# Reading an antibody interface with a YjgF-like protein

Target, a YjgF-like protein from Clonostachys: MVQCQHFAYPGMGQVLLKQHCYHQSIRIGDRIEVSGQGGWDTETGEVSKDVKTQIDQIFKNIDLALKDAGGKGWSQVYRITAYYIPETQHEDLMHMCNNIKKWIPGKEPLLTCVGVAKLTMEGMFMEIEVAAHDEEGGEAARKD

Starting antibody Fv, heavy and light variable domains: VH: QVQLQESGPGLVKPSQTLSLTCTVSAYSITGLVQLNWIRQHPGKGLEWIGYIDFFGWTSYNPSLKSRVTISRDTSKNQFSLKLSSVTAADTAVYYCARLSLPTGKPSWGQGTTLTVSS VL: DIQMTQSPSSLSASVGDRVTITCRASQNIDNDLAWYQQKPGKVPKPLIYSATNLQSGVPSRFSGSGSGTDFTLTISSLQPEDVATYFCHQLGSSVGTFGAGTKLELK

Folding the sequences together gives this model.
Amino acid sequence: MVQCQHFAYPGMGQVLLKQHCYHQSIRIGDRIEVSGQGGWDTETGEVSKDVKTQIDQIFKNIDLALKDAGGKGWSQVYRITAYYIPETQHEDLMHMCNNIKKWIPGKEPLLTCVGVAKLTMEGMFMEIEVAAHDEEGGEAARKD
Amino acid sequence: QVQLQESGPGLVKPSQTLSLTCTVSAYSITGLVQLNWIRQHPGKGLEWIGYIDFFGWTSYNPSLKSRVTISRDTSKNQFSLKLSSVTAADTAVYYCARLSLPTGKPSWGQGTTLTVSS
Amino acid sequence: DIQMTQSPSSLSASVGDRVTITCRASQNIDNDLAWYQQKPGKVPKPLIYSATNLQSGVPSRFSGSGSGTDFTLTISSLQPEDVATYFCHQLGSSVGTFGAGTKLELK
């Protein structure tokens, strides 16, 4: 049976685990999966009213969640699923695409981008989940 | 310093809806917090009414659940309690309290007395 | 629901005595417990959060201990101004509950 290793990064991640009963990332062998990340500050939980700043924070939070699971960060991401609300502007979606290019230069991941009626926290314009492949970390996890 | 201030009508007639507002200053209610309502009947202990958290999710005392609504208005940095179908048994001092997460470090309001009387 | 059993319900002690008040939770609450002091006509005053952390401005004669299901508030040397009712409060993720209170009086 394949063991699932569960991770909750400090601050918001540990609060969400305790308050809302879910982890921010899991490792299943070579695969890391990350729960949907909003643009919250990981220490305060605050979400920026500036949507581009909020999106930048989402990418930082995903990087944190991947590394918390023993991965190398965005370079290992192969699939992105993005959720946005009707108020999210086209230029904000383009800002997301610019972040993808910045964080994964030269590698185009799978992308699904879906409009939804509402996200969980007030003020969220976008939420992103990812999957990553980490062969080196998977080998280390199996030897344990 | 975080300050919380309860406001409400002071007197409510039986069968009406009690409505209280807590205004929070010096700290945003959108952070990692639980926003609580607590009451204390004359000469009695503390009774937890419920909370609203940073997701906007609520939890209520089961004995009051059918009559309680807790909500927030983040633009005014306020959260509110509505208790429907009040009787004399709802006469109490009502407190609001903010608990920081994950530690539960509290800040309380001063309390407001609410009397249910004809 | 998590039930909180607080004991004793009342107690008398002399100035300088070591005072111990306990709360027991019906299930594991890790360290999610707070202690409050309330004097007549006053708002409850926080003493301890996270079972052991002293609130700012609270005298060092107050301490909290325990984890899981059994928790203790200790006053190492009782002072006259410590006459009050003491409550514990469990801070679980679903339903908050207060202990019934311990009324502390001078002998």
């Amino acid at each position: 049976m394949v063991q699932c290793q569960h991770f909750a990064y400090p601050g918001m991640g540990q609060v969400l685990l305790k308050q809302h009963c879910y982890h921010q990332s899991i490792r299943i062998g070579d695969r890391i999966e990350v729960s949907g990340q909003g643009g919250w500050d990981t220490e305060t939980g605050e979400v920026s009213k500036d949507v581009k700043t909020q999106i930048d924070q989402i990418f930082k939070n995903i990087d944190l969640a991947l590394k918390d699971a023993g991965g190398k960060g965005w370079s290992q991401v192969y699939r992105i699923t993005a959720y946005y609300i009707p108020e999210t502007q086209h230029e904000d979606l383009m800002h997301m695409c610019n972040n993808i290019k910045k964080w994964i230069p030269g590698k185009e991941p799978l992308l699904t981008c879906v409009g939804v009626a509402k996200l969980t926290m007030e003020g969220m314009f976008m939420e992103i989940e990812v999957a990553a492949h980490d062969e080196e970390g998977g080998e280390a996890a199996r030897k344990d | 310093q975080v300050q919380l201030q309860e406001s409400g009508p002071g007197l409510v007639k039986p069968s009406q809806t009690l409505s209280l507002t807590c205004t929070v200053s010096a700290y945003s209610i959108t952070g990692l917090v639980q926003l609580n309502w607590i009451r204390q009947h004359p000469g009695k202990g503390l009774e937890w009414i419920g909370y609203i958290d940073f997701f906007g999710w609520t939890s209520y005392n089961p004995s009051l659940k059918s009559r309680v609504t807790i909500s927030r208005d983040t633009s005014k940095n306020q959260f509110s309690l509505k208790l429907s179908s009040v009787t004399a048994a709802d006469t109490a001092v009502y407190y609001c309290a903010r608990l920081s997460l994950p530690t539960g470090k509290p800040s309380w309001g001063q309390g407001t007395t609410l009397t249910v009387s004809s | 629901d998590i039930q909180m059993t607080q004991s004793p319900s009342s107690l008398s002690a002399s100035v300088g005595d070591r005072v111990t008040i306990t709360c027991r939770a019906s299930q594991n609450i890790d360290n999610d417990l707070a202690w409050y002091q309330q004097k007549p006509g006053k708002v409850p005053k926080p003493l301890i959060y996270s079972a052991t952390n002293l609130q700012s401005g609270v005298p060092s004669r107050f301490s909290g201990s325990g984890s899981g299901t059994d928790f203790t508030l200790t006053i190492s040397s009782l002072q006259p101004e410590d006459v009050a009712t003491y409550f514990c409060h469990q801070l679980g993720s679903s339903v908050g509950t207060f202990g019934a209170g311990t009324k502390l009086e001078l002998k």

The site combines a helical face of the target, including Met12, Val15, Leu16, Lys18, Gln19 and His20, with loops around Thr44 and Met121. Binder residues are labelled heavy-chain or light-chain and numbered sequentially along each chain, not by an antibody scheme.

Every structure and outcome here is computed, not measured in a laboratory. Each candidate is built on and compared with the incumbent, the best design so far.

## Candidate 1

Problem: By your best estimate, does changing heavy-chain Gly31 to Glu, Phe54 to Trp and Phe55 to Tyr strengthen, weaken or preserve binding?

Solution: It greatly weakens it, by this estimate. In the incumbent, the Gly31 backbone hydrogen-bonds to target Glu46. Phe54 lies against target Met12, Val15, Leu16, Gln19 and His20, and Phe55 against Leu16, His20, Thr120 and Met121. The candidate has no reliable pose. Charge repulsion or crowded rings could be responsible, but no replacement can be singled out.

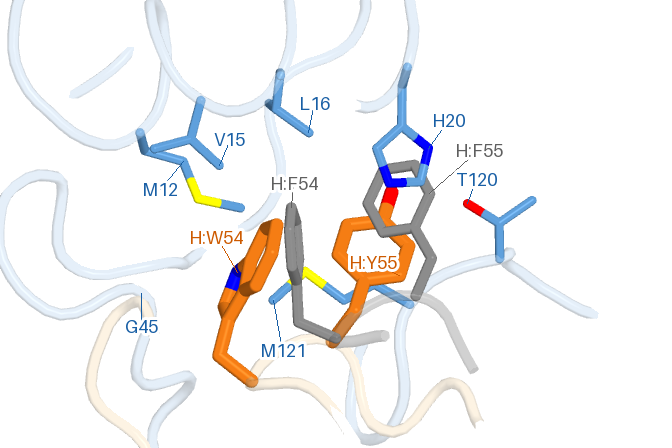
Heavy-chain Phe54 to Trp and Phe55 to Tyr near target Leu16, His20 and Met121, with old side chains gray, new ones orange and target residues blue. The close-ups each come from a single predicted structure, whose polar contacts are dashed; the description keeps to bonds found in a majority of the models.

## Candidate 2

Problem: What happens to predicted binding with heavy-chain Phe54 to Tyr alone?

Solution: It gets much weaker, and the model cannot place the antibody with confidence. Tyrosine adds only a hydroxyl to this CDR-H2 ring, so the largely nonpolar patch on the target helix may lack room or a partner for it.

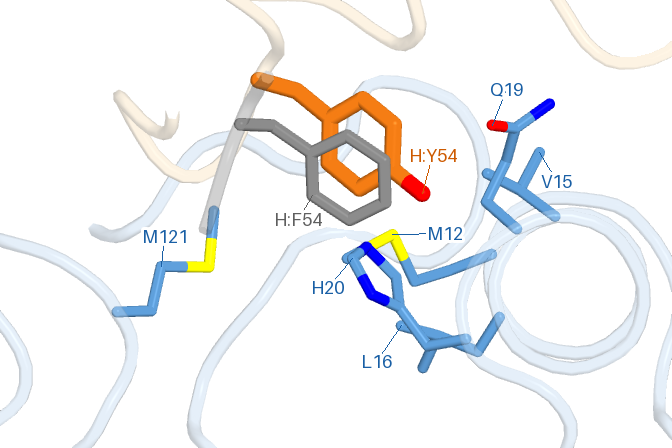
Heavy-chain Phe54 to Tyr near target Met12, Val15, Leu16 and His20.

## Candidate 3

Problem: If heavy-chain Phe55 to Trp were made, would predicted binding suffer?

Solution: No, it would hold about steady. The larger ring keeps target Leu16, His20, Thr120 and Met121 and also reaches Tyr22. There seems to be room here, but the extra contact brings no clear gain, and the incumbent stays.

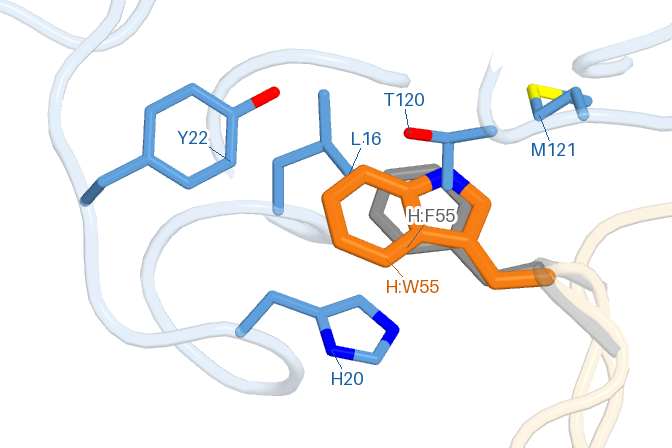
Heavy-chain Phe55 to Trp near target Leu16, His20, Tyr22 and Met121.

## Candidate 4

Problem: Indicate whether heavy-chain Leu101 to Val raises, lowers or preserves modelled binding.

Solution: It lowers it sharply. Leu101, in CDR-H3, rests on target Val15 and Gln19; with valine, no dependable pose emerges. Valine is also hydrophobic, but shorter and branched nearer the backbone, so it probably cannot fill the same space.

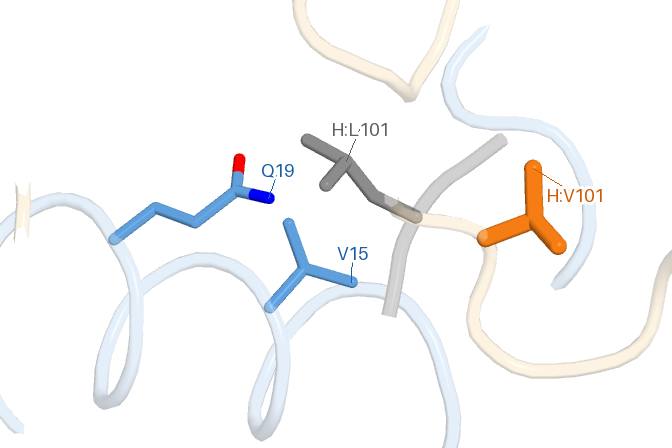
Heavy-chain Leu101 to Val near target Val15 and Gln19.

## Candidate 5

Problem: What is the predicted outcome of heavy-chain Ser28 to Lys, Thr30 to Asp and Gly31 to Ile?

Solution: A large reduction. These CDR-H1 residues face target Glu46: Ser28 grazes it, while Thr30 and the Gly31 backbone hydrogen-bond to it. The candidate's placement is uncertain. Aspartate could repel the glutamate and isoleucine could strain the loop, though their effects cannot be separated.

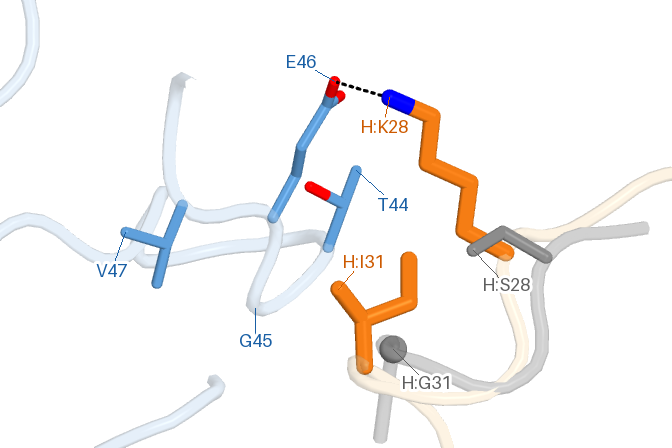
Heavy-chain Gly31 to Ile and Ser28 to Lys near target Thr44, Gly45 and Glu46.

## Candidate 6

Problem: With heavy-chain Phe55 to Leu, light-chain Asp32 to Tyr and light-chain Ser93 to His, is the variant expected to bind more poorly than the incumbent?

Solution: Yes, far more poorly. The replacements remove the aromatic ring beside target His20, the aspartate that forms a salt bridge with Lys18, and a small side chain against Gln19. Without a trustworthy pose, it is unclear which matters most.

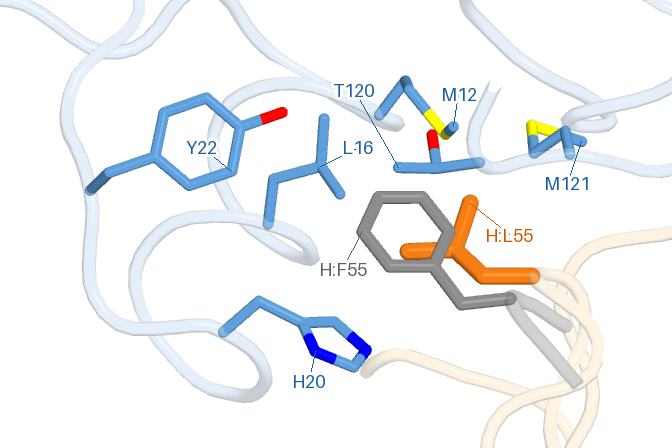
Heavy-chain Phe55 to Leu near target Leu16, His20, Thr120 and Met121.

## Candidate 7

Problem: Would you estimate that heavy-chain Leu32 to Asn strengthens, weakens or preserves binding?

Solution: It strengthens it, by this estimate. Asparagine keeps leucine's contacts with target Met12, Val15 and Thr44, including the backbone-to-backbone hydrogen bond with Thr44. It gives up Gly45 but hydrogen-bonds to the backbone of Glu43. Elsewhere, the heavy-chain Pro102 backbone gains a hydrogen bond to target Lys18. An amide plausibly suits this boundary between nonpolar helix and exposed loop backbone. This candidate becomes the incumbent.

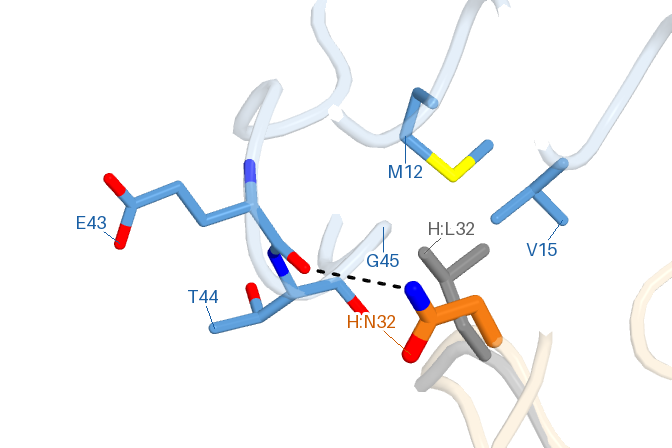
Heavy-chain Leu32 to Asn near target Met12, Val15, Glu43 and Thr44.

## Candidate 8

Problem: What happens to predicted binding if we make heavy-chain Leu101 to Val in the new incumbent?

Solution: It gets much weaker, again without a credible pose. Heavy-chain Asn32 does not compensate, which supports the inference that target Val15 and Gln19 call for leucine's reach.

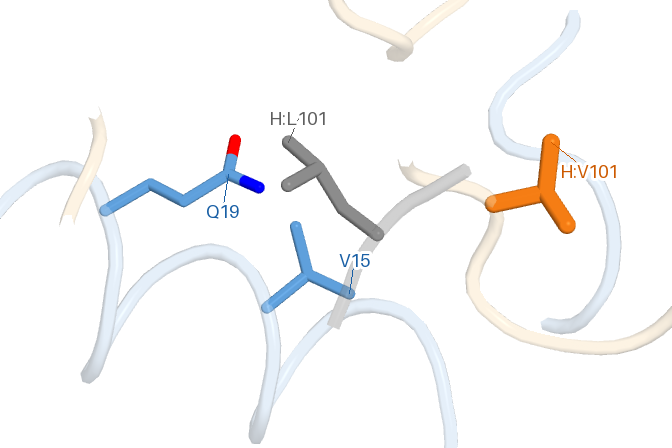
Heavy-chain Leu101 to Val beside target Val15 and Gln19.

## Candidate 9

Problem: If heavy-chain Phe55 to Trp, heavy-chain Pro102 to Ser and light-chain Gly96 to His were made, would predicted binding suffer?

Solution: No, it would improve. Trp55 again adds target Tyr22 to phenylalanine's contacts. Ser102 only brushes Val15 and Glu43, losing proline's packing on Val15 and its backbone bond to Lys18. Heavy-chain Asn32 also loses Val15, and light-chain position 96 has no consistent target contact before or after. Since Trp55 alone was neutral earlier, these contacts do not readily explain the gain. All three replacements enter the incumbent.

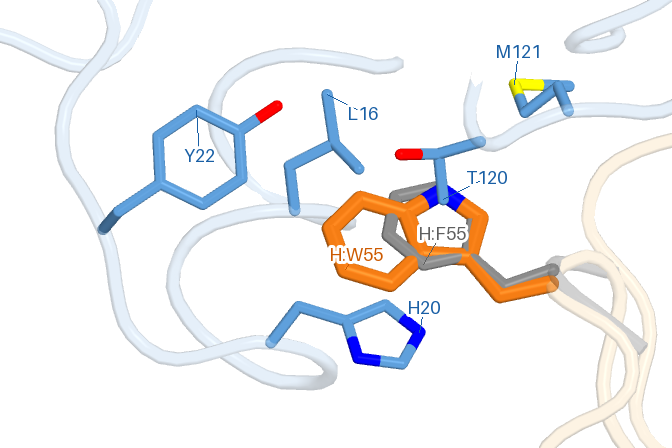
Heavy-chain Phe55 to Trp beside target Leu16, His20, Tyr22 and Thr120.

## Candidate 10

Problem: Indicate whether heavy-chain Ser28 to Asn, Gly31 to Leu and Phe54 to Tyr together raise, lower or preserve modelled binding.

Solution: They lower it greatly. Target Glu46 loses its hydrogen bonds to heavy-chain positions 28, 30 and 31, with Leu31 simply resting against it. Heavy-chain Asn32 trades its bond to the Glu43 backbone for one to the Thr44 backbone. Tyr54 keeps target Met12, His20 and Met121 but loses Val15, Leu16 and Gln19. Either disturbance, at the loop or the helix, could contribute.

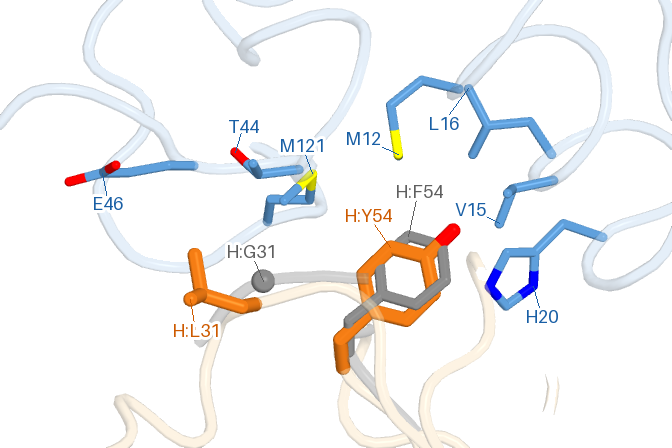
Heavy-chain Phe54 to Tyr and Gly31 to Leu near target Met12, His20, Glu46 and Met121.

## Candidate 11

Problem: What is the predicted outcome of heavy-chain Phe54 to Tyr alone in this incumbent?

Solution: A large reduction. The ring retains target Val15, Leu16, His20 and Met121 but loses Met12 and Gln19. The hydrogen bonds that heavy-chain Tyr51 and Asp53 make to Gln19 in the incumbent also disappear. Accommodating the hydroxyl appears to shift CDR-H2 against the helix, at a cost to its neighbors.

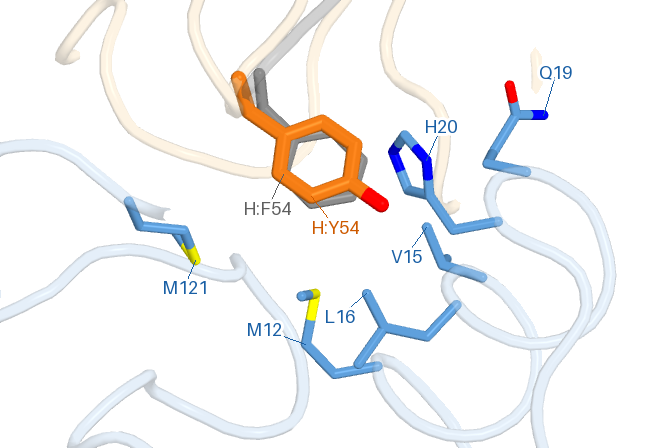
Heavy-chain Phe54 to Tyr beside target Met12, Leu16, Gln19 and Met121.

## Candidate 12

Problem: Is the heavy-chain Leu101 to Ala variant expected to be a poorer binder than the incumbent?

Solution: Yes, a much poorer one. Alanine still touches target Gln19 and adds a backbone hydrogen bond to it, but no longer reaches Val15. Heavy-chain Tyr51 and Asp53 lose their bonds to Gln19, and Phe54 loses target Met121. As with valine, a shorter side chain seems unable to support the surrounding interface.

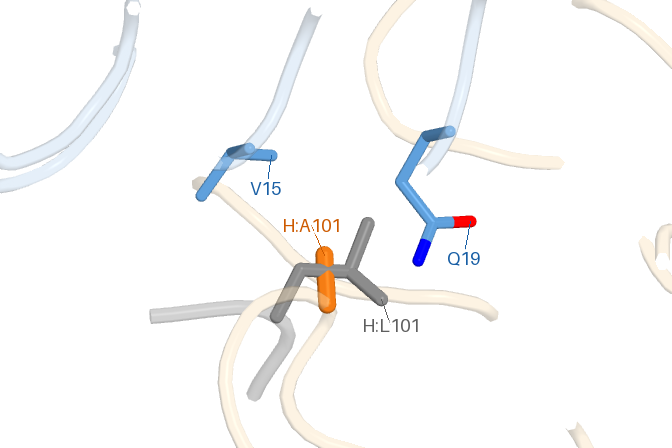
Heavy-chain Leu101 to Ala near target Val15 and Gln19.

## Candidate 13

Problem: By your best estimate, does changing heavy-chain Ser28 to Arg, Ser59 to Asn and Ser100 to Arg strengthen, weaken or preserve binding?

Solution: It strengthens it, by this estimate. Arg28 gives up serine's hydrogen bond to target Glu46 and sits near the like-charged Lys49. Position 59 stays without a lasting target contact, and Arg100 just skims Thr44. The contacts do not explain the gain. Added positive charge might complement the acidic loop carrying Glu43 and Glu46, but that is conjecture. All three are carried forward in the new incumbent.

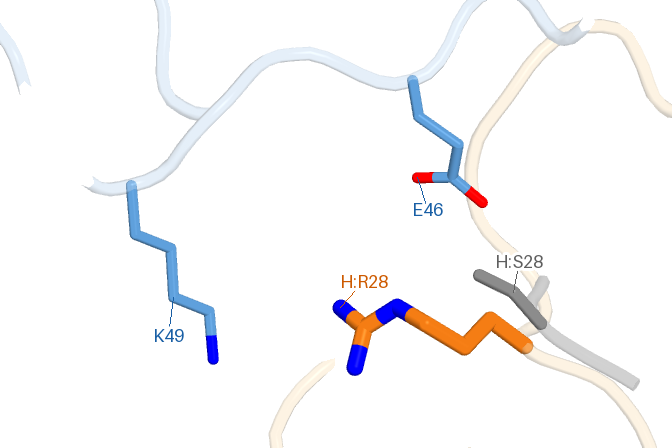
Heavy-chain Ser28 to Arg near target Glu46 and Lys49.

## Candidate 14

Problem: What happens to predicted binding with heavy-chain Arg28 to Ser, Gly31 to Asn and Phe54 to Ser?

Solution: It gets far weaker, and the pose is unresolved. The like-charge pairing with target Lys49 is removed, but Gly31, in light contact with Thr44, Gly45 and Glu46, acquires a side chain. Serine at 54 also cannot cover the surface that phenylalanine spans from Met12 to Met121. Losing the ring is a likely cause, though not isolated here.

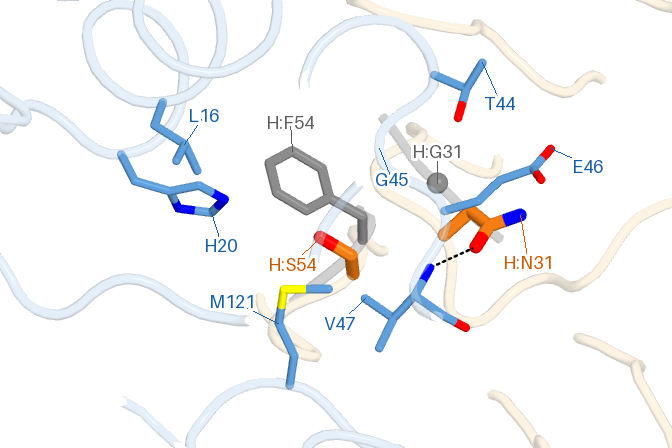
Heavy-chain Phe54 to Ser and Gly31 to Asn near target Leu16, His20, Gly45 and Glu46.

## Candidate 15

Problem: If heavy-chain Thr30 to Ile, Asn32 to Trp and Asp53 to Asn were made, would predicted binding suffer?

Solution: Yes, severely. In the incumbent, Thr30 hydrogen-bonds to target Glu46, Asn32 to the Glu43 and Thr44 backbone, and Asp53 to Gln19 and His20. Isoleucine lacks the hydroxyl, tryptophan is much bulkier, and asparagine removes the charge. No convincing pose remains to distinguish these effects.

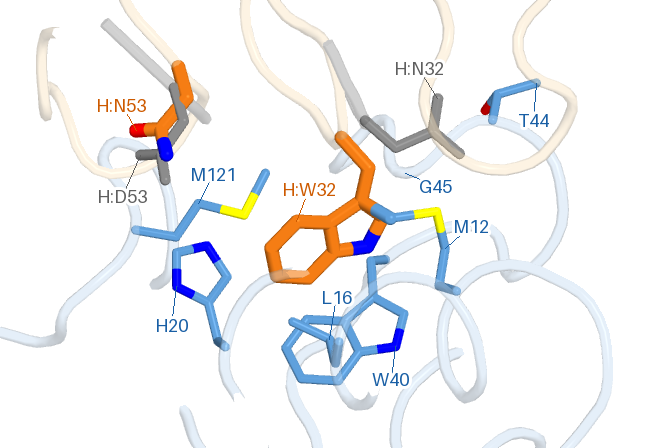
Heavy-chain Asn32 to Trp and Asp53 to Asn near target Met12, His20 and Thr44.

## Candidate 16

Problem: Indicate whether light-chain Asp32 to Ile raises, lowers or preserves modelled binding.

Solution: It roughly preserves it. Aspartate lies against target Lys18 and forms a salt bridge with it, whereas isoleucine makes no persistent target contact. The bridge apparently adds little, perhaps because water solvates the separated charges well. The incumbent stays.

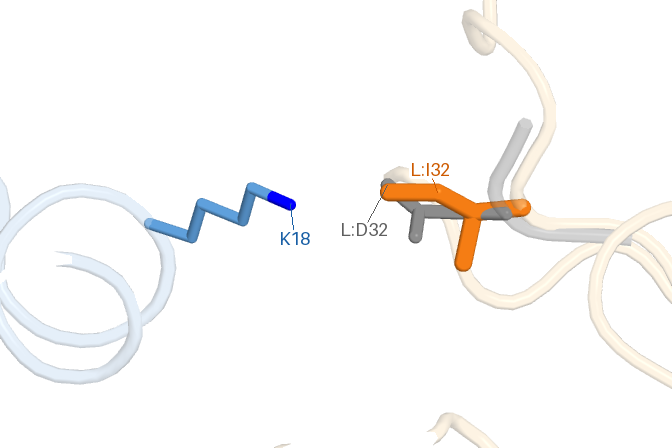
Light-chain Asp32 to Ile near target Lys18.

## The resulting design

Candidate 13 is the best overall, with a confidently modelled interface and much better predicted binding than the start. It carries heavy-chain Ser28 to Arg, Leu32 to Asn, Phe55 to Trp, Ser59 to Asn, Ser100 to Arg and Pro102 to Ser, plus light-chain Gly96 to His.

Final sequence: VH: QVQLQESGPGLVKPSQTLSLTCTVSAYRITGNVQLNWIRQHPGKGLEWIGYIDFWGWTNYNPSLKSRVTISRDTSKNQFSLKLSSVTAADTAVYYCARLRLSTGKPSWGQGTTLTVSS VL: DIQMTQSPSSLSASVGDRVTITCRASQNIDNDLAWYQQKPGKVPKPLIYSATNLQSGVPSRFSGSGSGTDFTLTISSLQPEDVATYFCHQLGSSVHTFGAGTKLELK

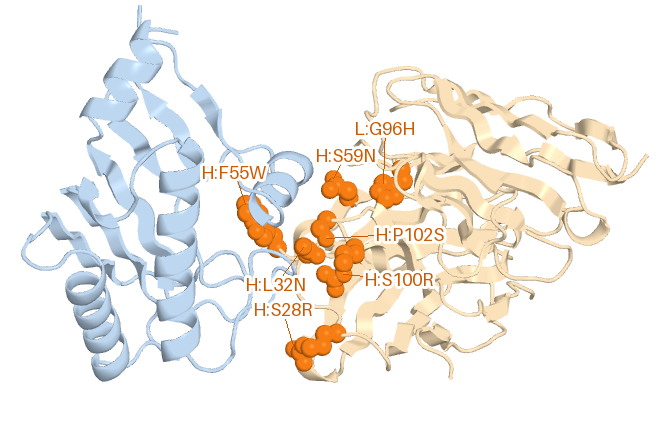
The whole final complex, with the target pale blue, the binder pale orange and side chains that differ from the start as orange spheres.

## What this target wants

The predictions favor close nonpolar packing on the target helix, with phenylalanine at heavy-chain 54 and leucine at heavy-chain 101. Avoid tyrosine at the first and shorter side chains at the second. Heavy-chain 55 accepts either phenylalanine or tryptophan against target Leu16, His20 and Met121.

Around that core, they favor polar partners. Heavy-chain Asn32, reaching the target's Glu43 backbone, is the only replacement that helps on its own. The best design also has heavy-chain Gln34, Tyr51 and Asp53 bonding to target Gln19, Asp53 to His20, and Thr30 to Glu46, while heavy-chain framework Arg72 and Thr74 engage Glu122. Keeping heavy-chain Gly31 is prudent, since every candidate that replaces it fares much worse, though always alongside other changes. The light-chain salt bridge to target Lys18 appears dispensable.